# Substitutions in a minibinder against an Acinetobacter LprI-domain protein

The starting design was a 68-residue minibinder that laid two helices against a mostly helical site on its target, the lysozyme inhibitor LprI N-terminal domain-containing protein from Acinetobacter.

Target sequence: MKRVILLCLVLLSSCYVSAESYIQSKKLVRNSLVTCLKDPENSKFSAAYNSCLLDASNDFLEKANIEFKQQYNNGNANTRDLLTKDRNIYTRAIKFCEIYQNLSYEGFTKEALCKLQIAKEYLSLLKNGNSALPNNWKIEDRVDKLFIGY

Starting binder: DALEALNKAYNDLIKAVYDLNQAQVAELRESGASEEEIEALKKAYRKIFISIEKEKFKAMEELKAARQ

The predicted pose of the binder on its target:
Amino acid sequence: MKRVILLCLVLLSSCYVSAESYIQSKKLVRNSLVTCLKDPENSKFSAAYNSCLLDASNDFLEKANIEFKQQYNNGNANTRDLLTKDRNIYTRAIKFCEIYQNLSYEGFTKEALCKLQIAKEYLSLLKNGNSALPNNWKIEDRVDKLFIGY
Amino acid sequence: DALEALNKAYNDLIKAVYDLNQAQVAELRESGASEEEIEALKKAYRKIFISIEKEKFKAMEELKAARQ
Repeated sequence: MKRVILLCLVLLSSCYVSAESYIQSKKLVRNSLVTCLKDPENSKFSAAYNSCLLDASNDFLEKANIEFKQQYNNGNANTRDLLTKDRNIYTRAIKFCEIYQNLSYEGFTKEALCKLQIAKEYLSLLKNGNSALPNNWKIEDRVDKLFIGY
Repeated sequence: DALEALNKAYNDLIKAVYDLNQAQVAELRESGASEEEIEALKKAYRKIFISIEKEKFKAMEELKAARQ
């Protein structure tokens, strides 16, 4: 009796740990980002504004790292190869966002929005098996548009 | 010119400080730090970014005045 109850609790805990959905992840990151931007000093100063965006990007990447490790450790060789290929593609895409540093005074903000959007889509690929990266990529300039369809 | 060089120097500093911010957040996460500790670090860096930007604006205004 007690061993059966304990085993059920352990199994439920394991399922709960792996159960954060993509939609829940988006809500958590969105809520944290909105809180960051509500501070007028963060919205007034572009370096602080951009740090809020980059923090949200890294929040998505941390969630992606957790999901990657779980799938990698539980996958076969073919799954591991696909996971590594996708991570390399998205890492290079995020790095390529740095090209915006060369283009304008506001390039740092465009870089941050680029990284945030790509990090969000990478997590979608890992959790849902799909990504909505546009063929004709354009950086969204409004934070609320990045979270449409959660 | 001198105004462009000053602006670039401050923007390069801001980028370097943000890279440090992200490296330290990653180190805290790997060490098992709480979300409260990570948020406190992020808030501390936001104050640093604001301070740097205020200093940048002050330095640029002083340089403009000196050139007149």

Binder helix 1 ran past target Ala47, Leu54, Asn58 and Glu62. Helix 2 covered target Phe45 through Ala48 and reached the acidic Asp55 and Asp59.

Every structure and binding effect here was computed rather than measured. Each variant was compared with the parent, the best design up to that point, and a substitution was carried forward only if it improved on that parent.

## Ala26 to Glu

Binder Ala26, in helix 1, had no steady contact with the target. Here Glu sharply lowered predicted binding, and no reliable pose emerged. The contacts did not explain this, although added negative charge may be unwelcome near an acidic site.

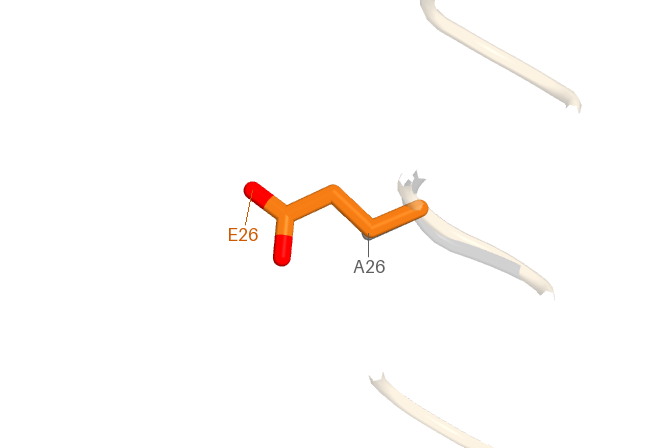
Ala26 to Glu on the parent's pose, with no target residue near enough to draw; close-ups show old side chains gray, new ones orange and target residues blue. In every panel, a dashed line is a polar contact in that particular model; the text follows the consensus of the predictions, so the two can differ.

## Asn21 to Gln

Binder Asn21, in helix 1, only grazed target Asp55. With Gln in its place, the complex was predicted to be much more stable. Gln21 hydrogen-bonded to Asp55, as binder Tyr18 now did too. The extra methylene probably brought the amide within reach of the carboxylate. This variant became the parent.

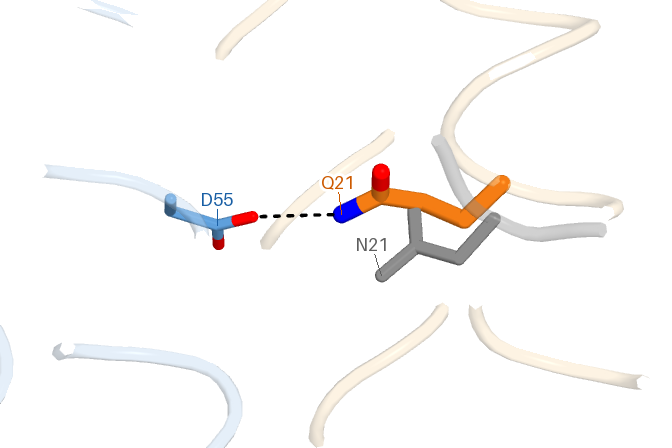
Asn21 to Gln, with target Asp55.

## Lys8 to Leu

Binder Lys8, early in helix 1, made no lasting target contact. With Leu applied, modelled binding was roughly maintained. Leu8 found no partner either, which probably explains the indifference, though binder Gln22 gained packing against target Asn58.

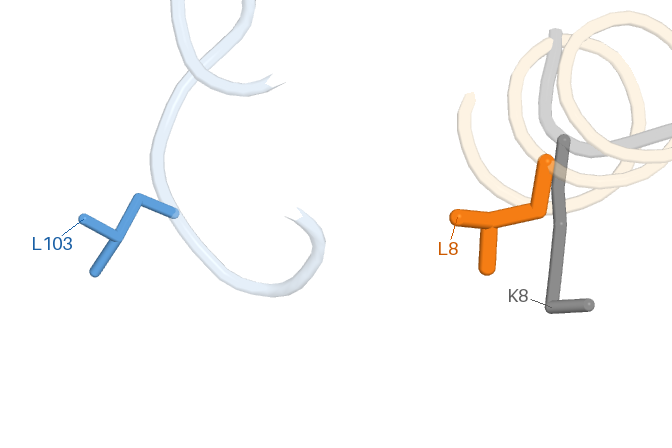
Lys8 to Leu, with target Leu103.

## Arg29 to His

Binder Arg29, late in helix 1, rested against target Glu62. On changing it to His, predicted binding deteriorated badly. The variant had no dependable pose. Histidine is shorter and mostly neutral, so it likely served this acidic surface poorly.

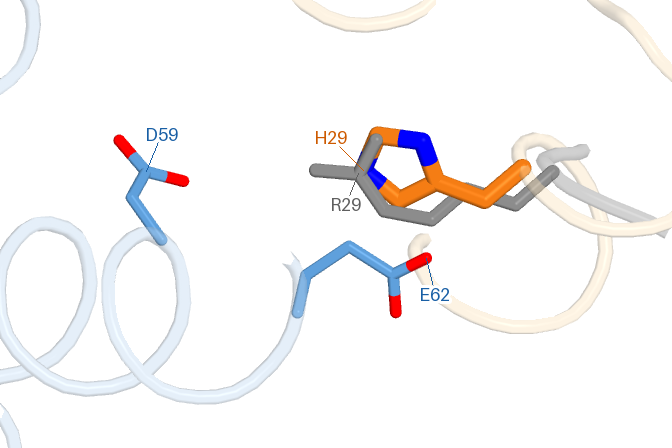
Arg29 to His on the parent's pose, with target Asp59 and Glu62.

## Lys42 to Arg

Binder Lys42, in helix 2, packed against target Asp55 and formed a salt bridge with Asp59. Here Arg raised predicted binding. It kept the packing and bridged both aspartates, while binder Asn11 lost contact with target Phe108. The broad guanidinium group can probably span neighboring carboxylates better than lysine's amine. Arg42 joined Gln21 in the new parent.

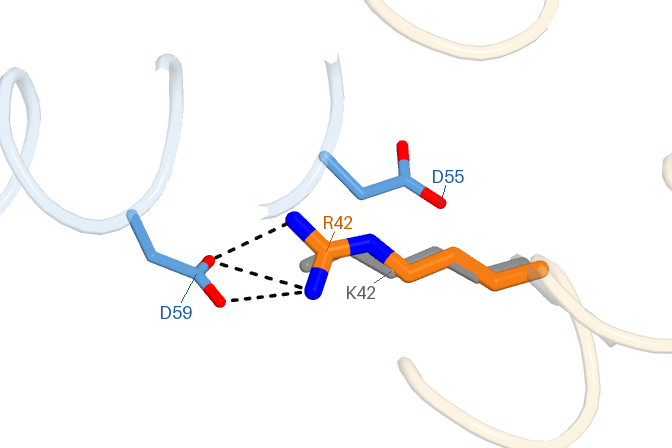
Lys42 to Arg, with target Asp55 and Asp59.

## Tyr18 to Arg

Binder Tyr18, in helix 1, lay against target Ser51 and Leu54, hydrogen-bonding to Asp55, Asn58 and the backbone of Leu54 and Asp55. With Arg there, the complex was expected to be about as stable as before.

Arg18 kept the Leu54 packing and formed a salt bridge with target Glu111, but sat near the like-charged Lys115. Binder Asn11 regained target Phe108, while binder Ile14 left target Ala47. Gains and losses apparently cancelled, and Tyr18 stayed.

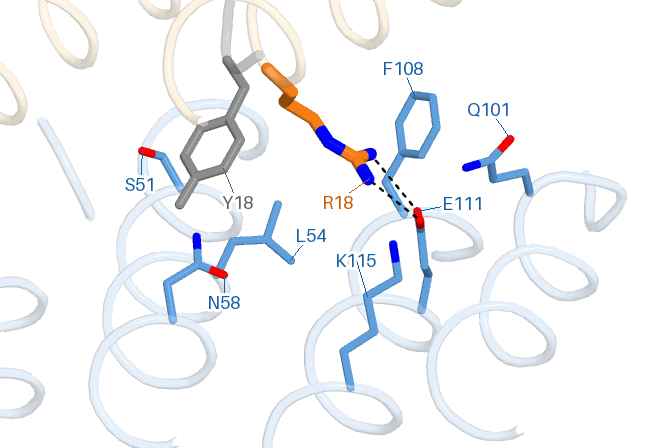
Tyr18 to Arg, with target residues including Leu54, Glu111 and Lys115.

## Ile50 to Tyr

Binder Ile50, in helix 2, nestled among target Glu41, Phe45 and Ala48. With Tyr applied, computed binding was greatly reduced, and the binder could not be placed with confidence. The ring was probably too large for this space.

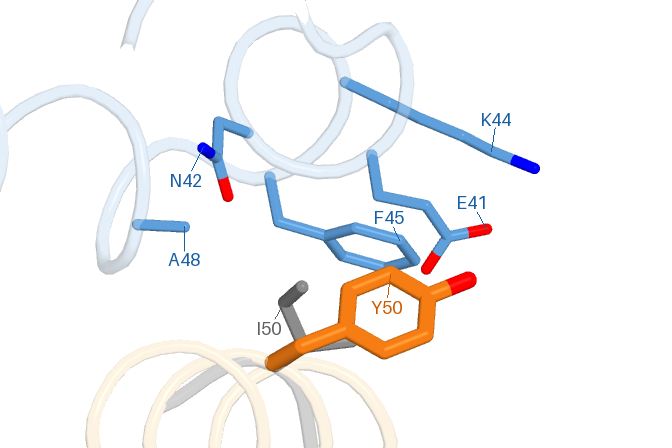
Ile50 to Tyr on the parent's pose, with target residues including Glu41, Phe45 and Ala48.

## Arg42 to Glu

Binder Arg42 paired with target Asp55 and Asp59. On changing it to Glu, predicted binding fell far below the parent's, with no trustworthy pose. Reversing the charge presumably replaced attraction with repulsion.

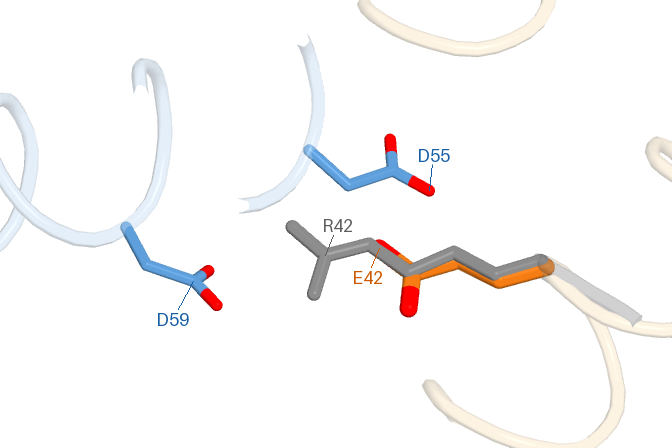
Arg42 to Glu on the parent's pose, with target Asp55 and Asp59.

## Lys54 to Ile

Binder Lys54, in helix 2, leaned on target Phe45. Here Ile kept predicted binding about steady. It touched the same ring, although binder Phe57 lost its own contact with it. The position seemed to need hydrocarbon surface more than charge. Lys54 was retained.

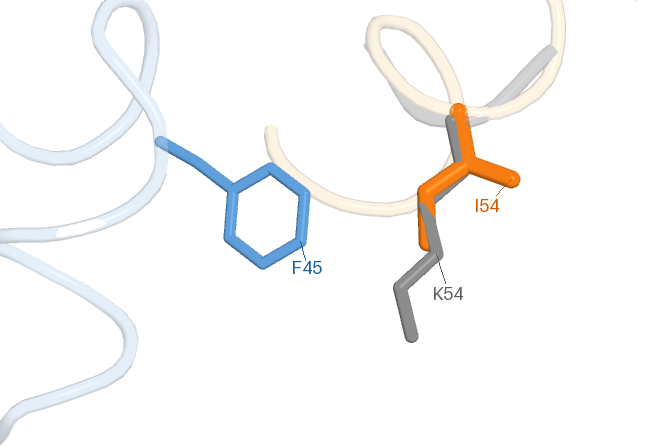
Lys54 to Ile, with target Phe45.

## Arg29 to Tyr

In this parent, binder Arg29 formed a salt bridge with target Asp59 and packed against Glu62. With Tyr instead, the modelled complex was less stable. Tyr29 still reached Glu62, and binder Asn11 picked up target Phe108, but the salt bridge was gone. As with His, losing the positive charge was the likely cost.

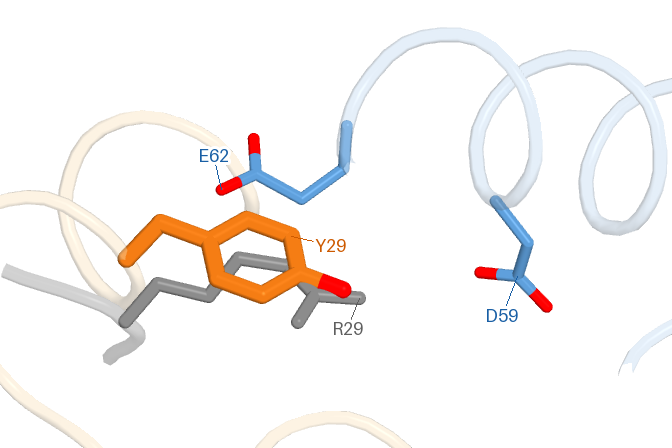
Arg29 to Tyr, with target Asp59 and Glu62.

## Gln21 to His

Binder Gln21 hydrogen-bonded to target Asp55. With His applied, predicted binding was strongly reduced. The pose shifted, His21 met target Phe147 instead, and binder Phe57 came off target Phe45. Like the original Asn, His may have lacked the reach or geometry to engage Asp55.

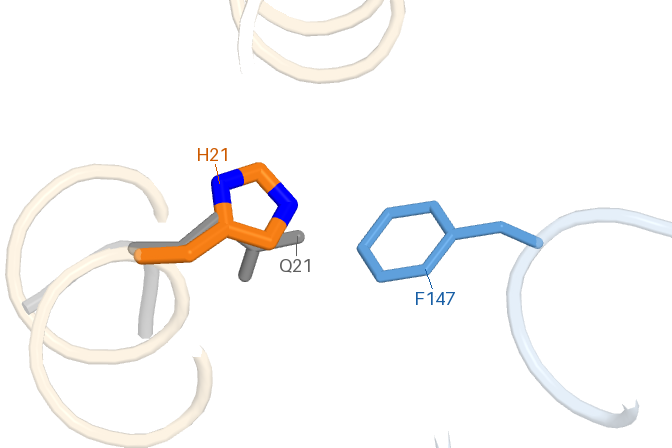
Gln21 to His, with target Phe147 and the old binder laid onto the new pose.

## Ile50 to Ser

Binder Ile50 filled the space beside target Glu41, Phe45 and Ala48. On changing it to Ser, computed binding deteriorated steeply and the pose became uncertain. A small polar side chain probably left the nonpolar surface uncovered.

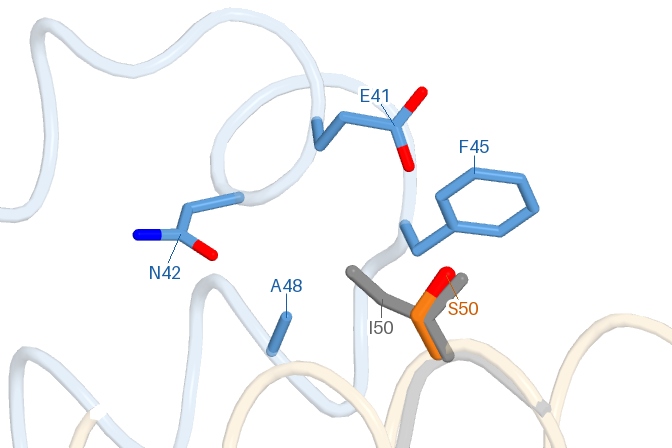
Ile50 to Ser on the parent's pose, with target Glu41, Asn42, Phe45 and Ala48.

## Phe49 to Trp

Binder Phe49, in helix 2, lay over target Ala47 and Ser51. Here Trp lowered predicted binding. It touched the same residues, so the contacts alone did not explain the decline. The larger ring may have fitted less comfortably.

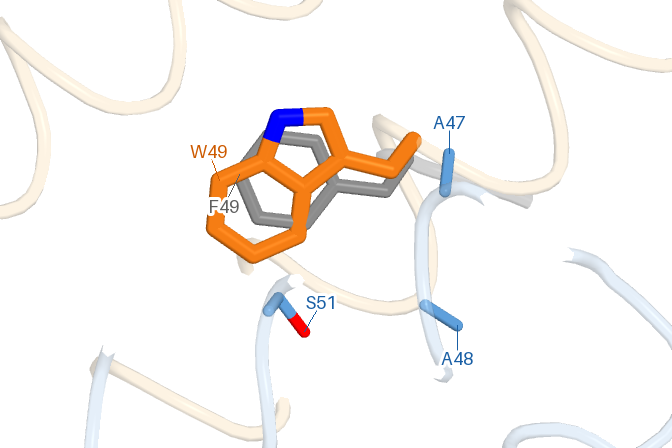
Phe49 to Trp, with target Ala47, Ala48 and Ser51.

## Arg46 to Trp

Binder Arg46, in helix 2, packed against target Cys36 and Cys52 and formed a salt bridge with Asp55. With Trp there, the complex was predicted to be far less stable, and no convincing pose was found. Arginine offers both a slender chain for packing and a charged tip, which a bulky neutral indole probably could not replace.

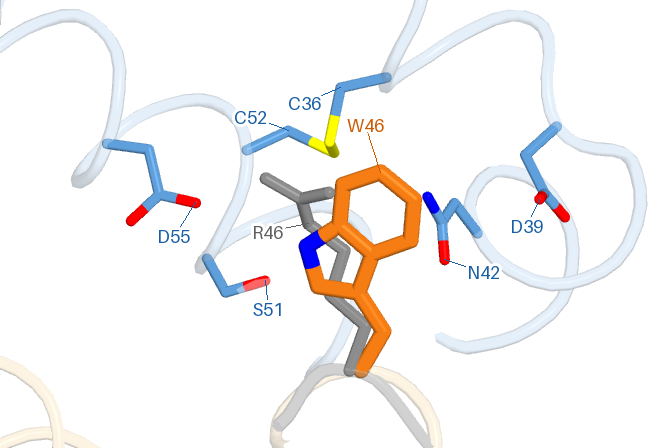
Arg46 to Trp, with target residues including Cys36, Cys52 and Asp55.

## Ile50 to Leu

Binder Ile50, which touched target Glu41, Phe45 and Ala48, was exchanged for its isomer. With Leu applied, modelled binding was reduced. Leu50 kept Glu41 and Phe45 but missed Ala48, while binder Asn11 gained target Phe108. Isoleucine branches closer to the backbone, which probably suited this recess better.

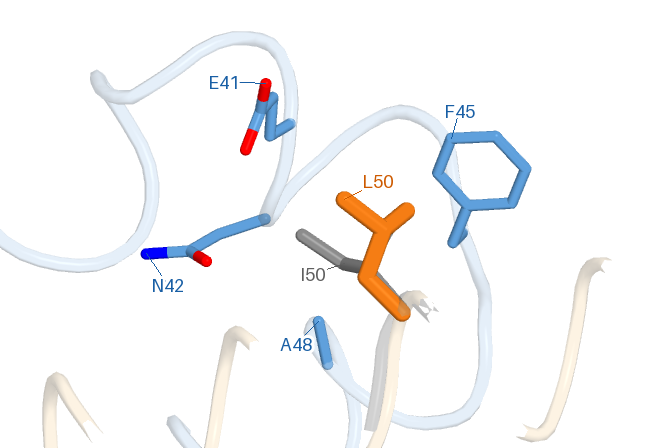
Ile50 to Leu, with target Glu41, Asn42, Phe45 and Ala48.

## Glu53 to Asn

Binder Glu53, in helix 2, packed against target Phe45 and Ala47, hydrogen-bonding to Ser46 and the backbone of Ser46 and Ala47. On changing it to Asn, predicted binding worsened greatly, leaving no reliable pose. Glutamate probably capped the exposed NH groups at the start of a target helix, a poor job for a shorter, neutral residue.

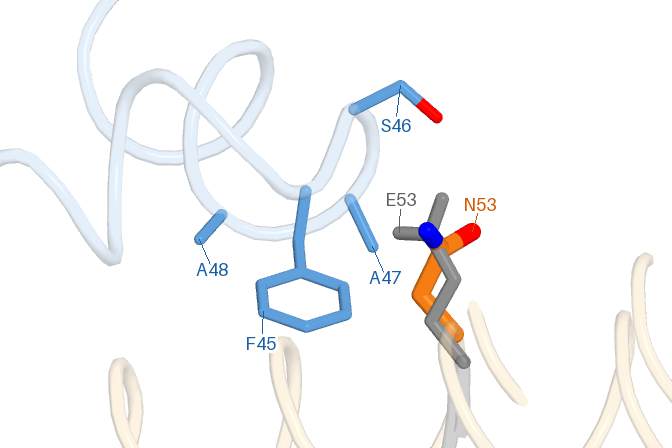
Glu53 to Asn on the parent's pose, with target Phe45, Ser46, Ala47 and Ala48.

## Arg42 to Ile

Binder Arg42 lay against target Asp55 and bridged it and Asp59. Here Ile sharply lowered computed binding, and the pose was unresolved. Together with the Glu variant, this suggested that the position needed positive charge, and that merely avoiding repulsion was not enough.

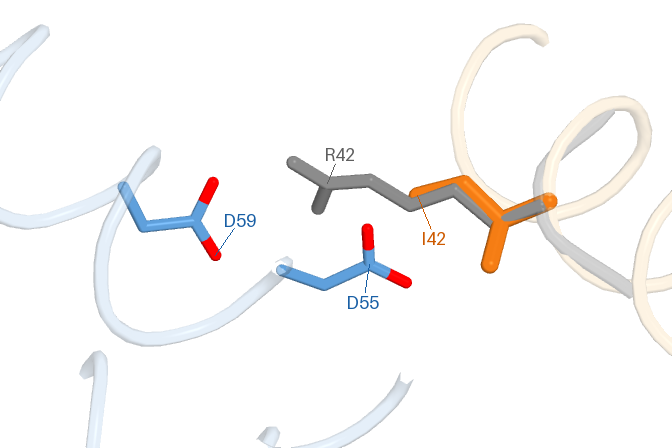
Arg42 to Ile on the parent's pose, with target Asp55 and Asp59.

## Ile50 to Gln

Binder Ile50 sat against target Glu41, Phe45 and Ala48. With Gln instead, the complex was expected to be much less stable, and no pose stood out. Alongside Tyr, Ser and Leu, this pointed to a need for both nonpolar character and a particular shape.

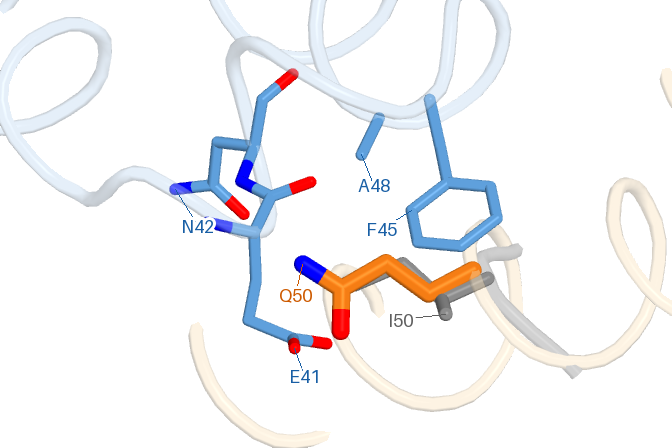
Ile50 to Gln on the parent's pose, with target Glu41, Asn42, Phe45 and Ala48.

## The final design

The best design carried Asn21 to Gln and Lys42 to Arg. Its predicted binding was far better than the starting design's, and its interface was modelled with confidence.

Final binder: DALEALNKAYNDLIKAVYDLQQAQVAELRESGASEEEIEALRKAYRKIFISIEKEKFKAMEELKAARQ

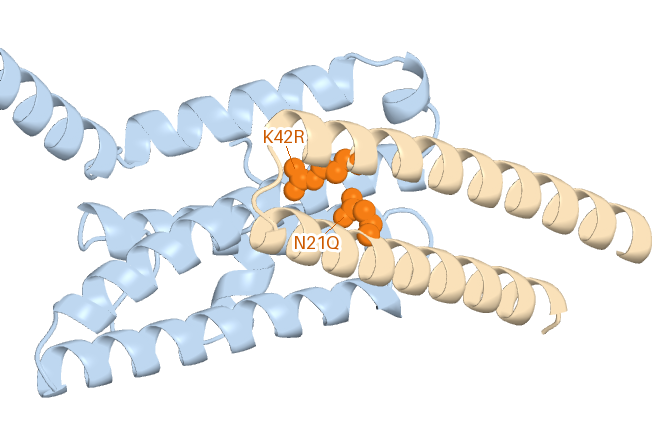
The final complex, with the target pale blue, the binder pale orange and the substituted side chains as orange spheres.

## What the target wants

Around target Asp55, Asp59 and Glu62, the predictions favored long side chains that donate hydrogen bonds or carry positive charge: binder Gln21, Arg29, Arg42 and Arg46. Around target Phe45 through Ser51, they favored a close fit, with binder Phe49 and Ile50 packing and Glu53 bonding to the backbone.

Binder positions 8, 18 and 54 each tolerated the one alternative tried. The predictions argued against Glu at binder positions 26 or 42, neutral replacements for the interface arginines, His at 21, larger rings at 49 or 50, polar residues or even Leu at 50, and a shorter, uncharged side chain at 53.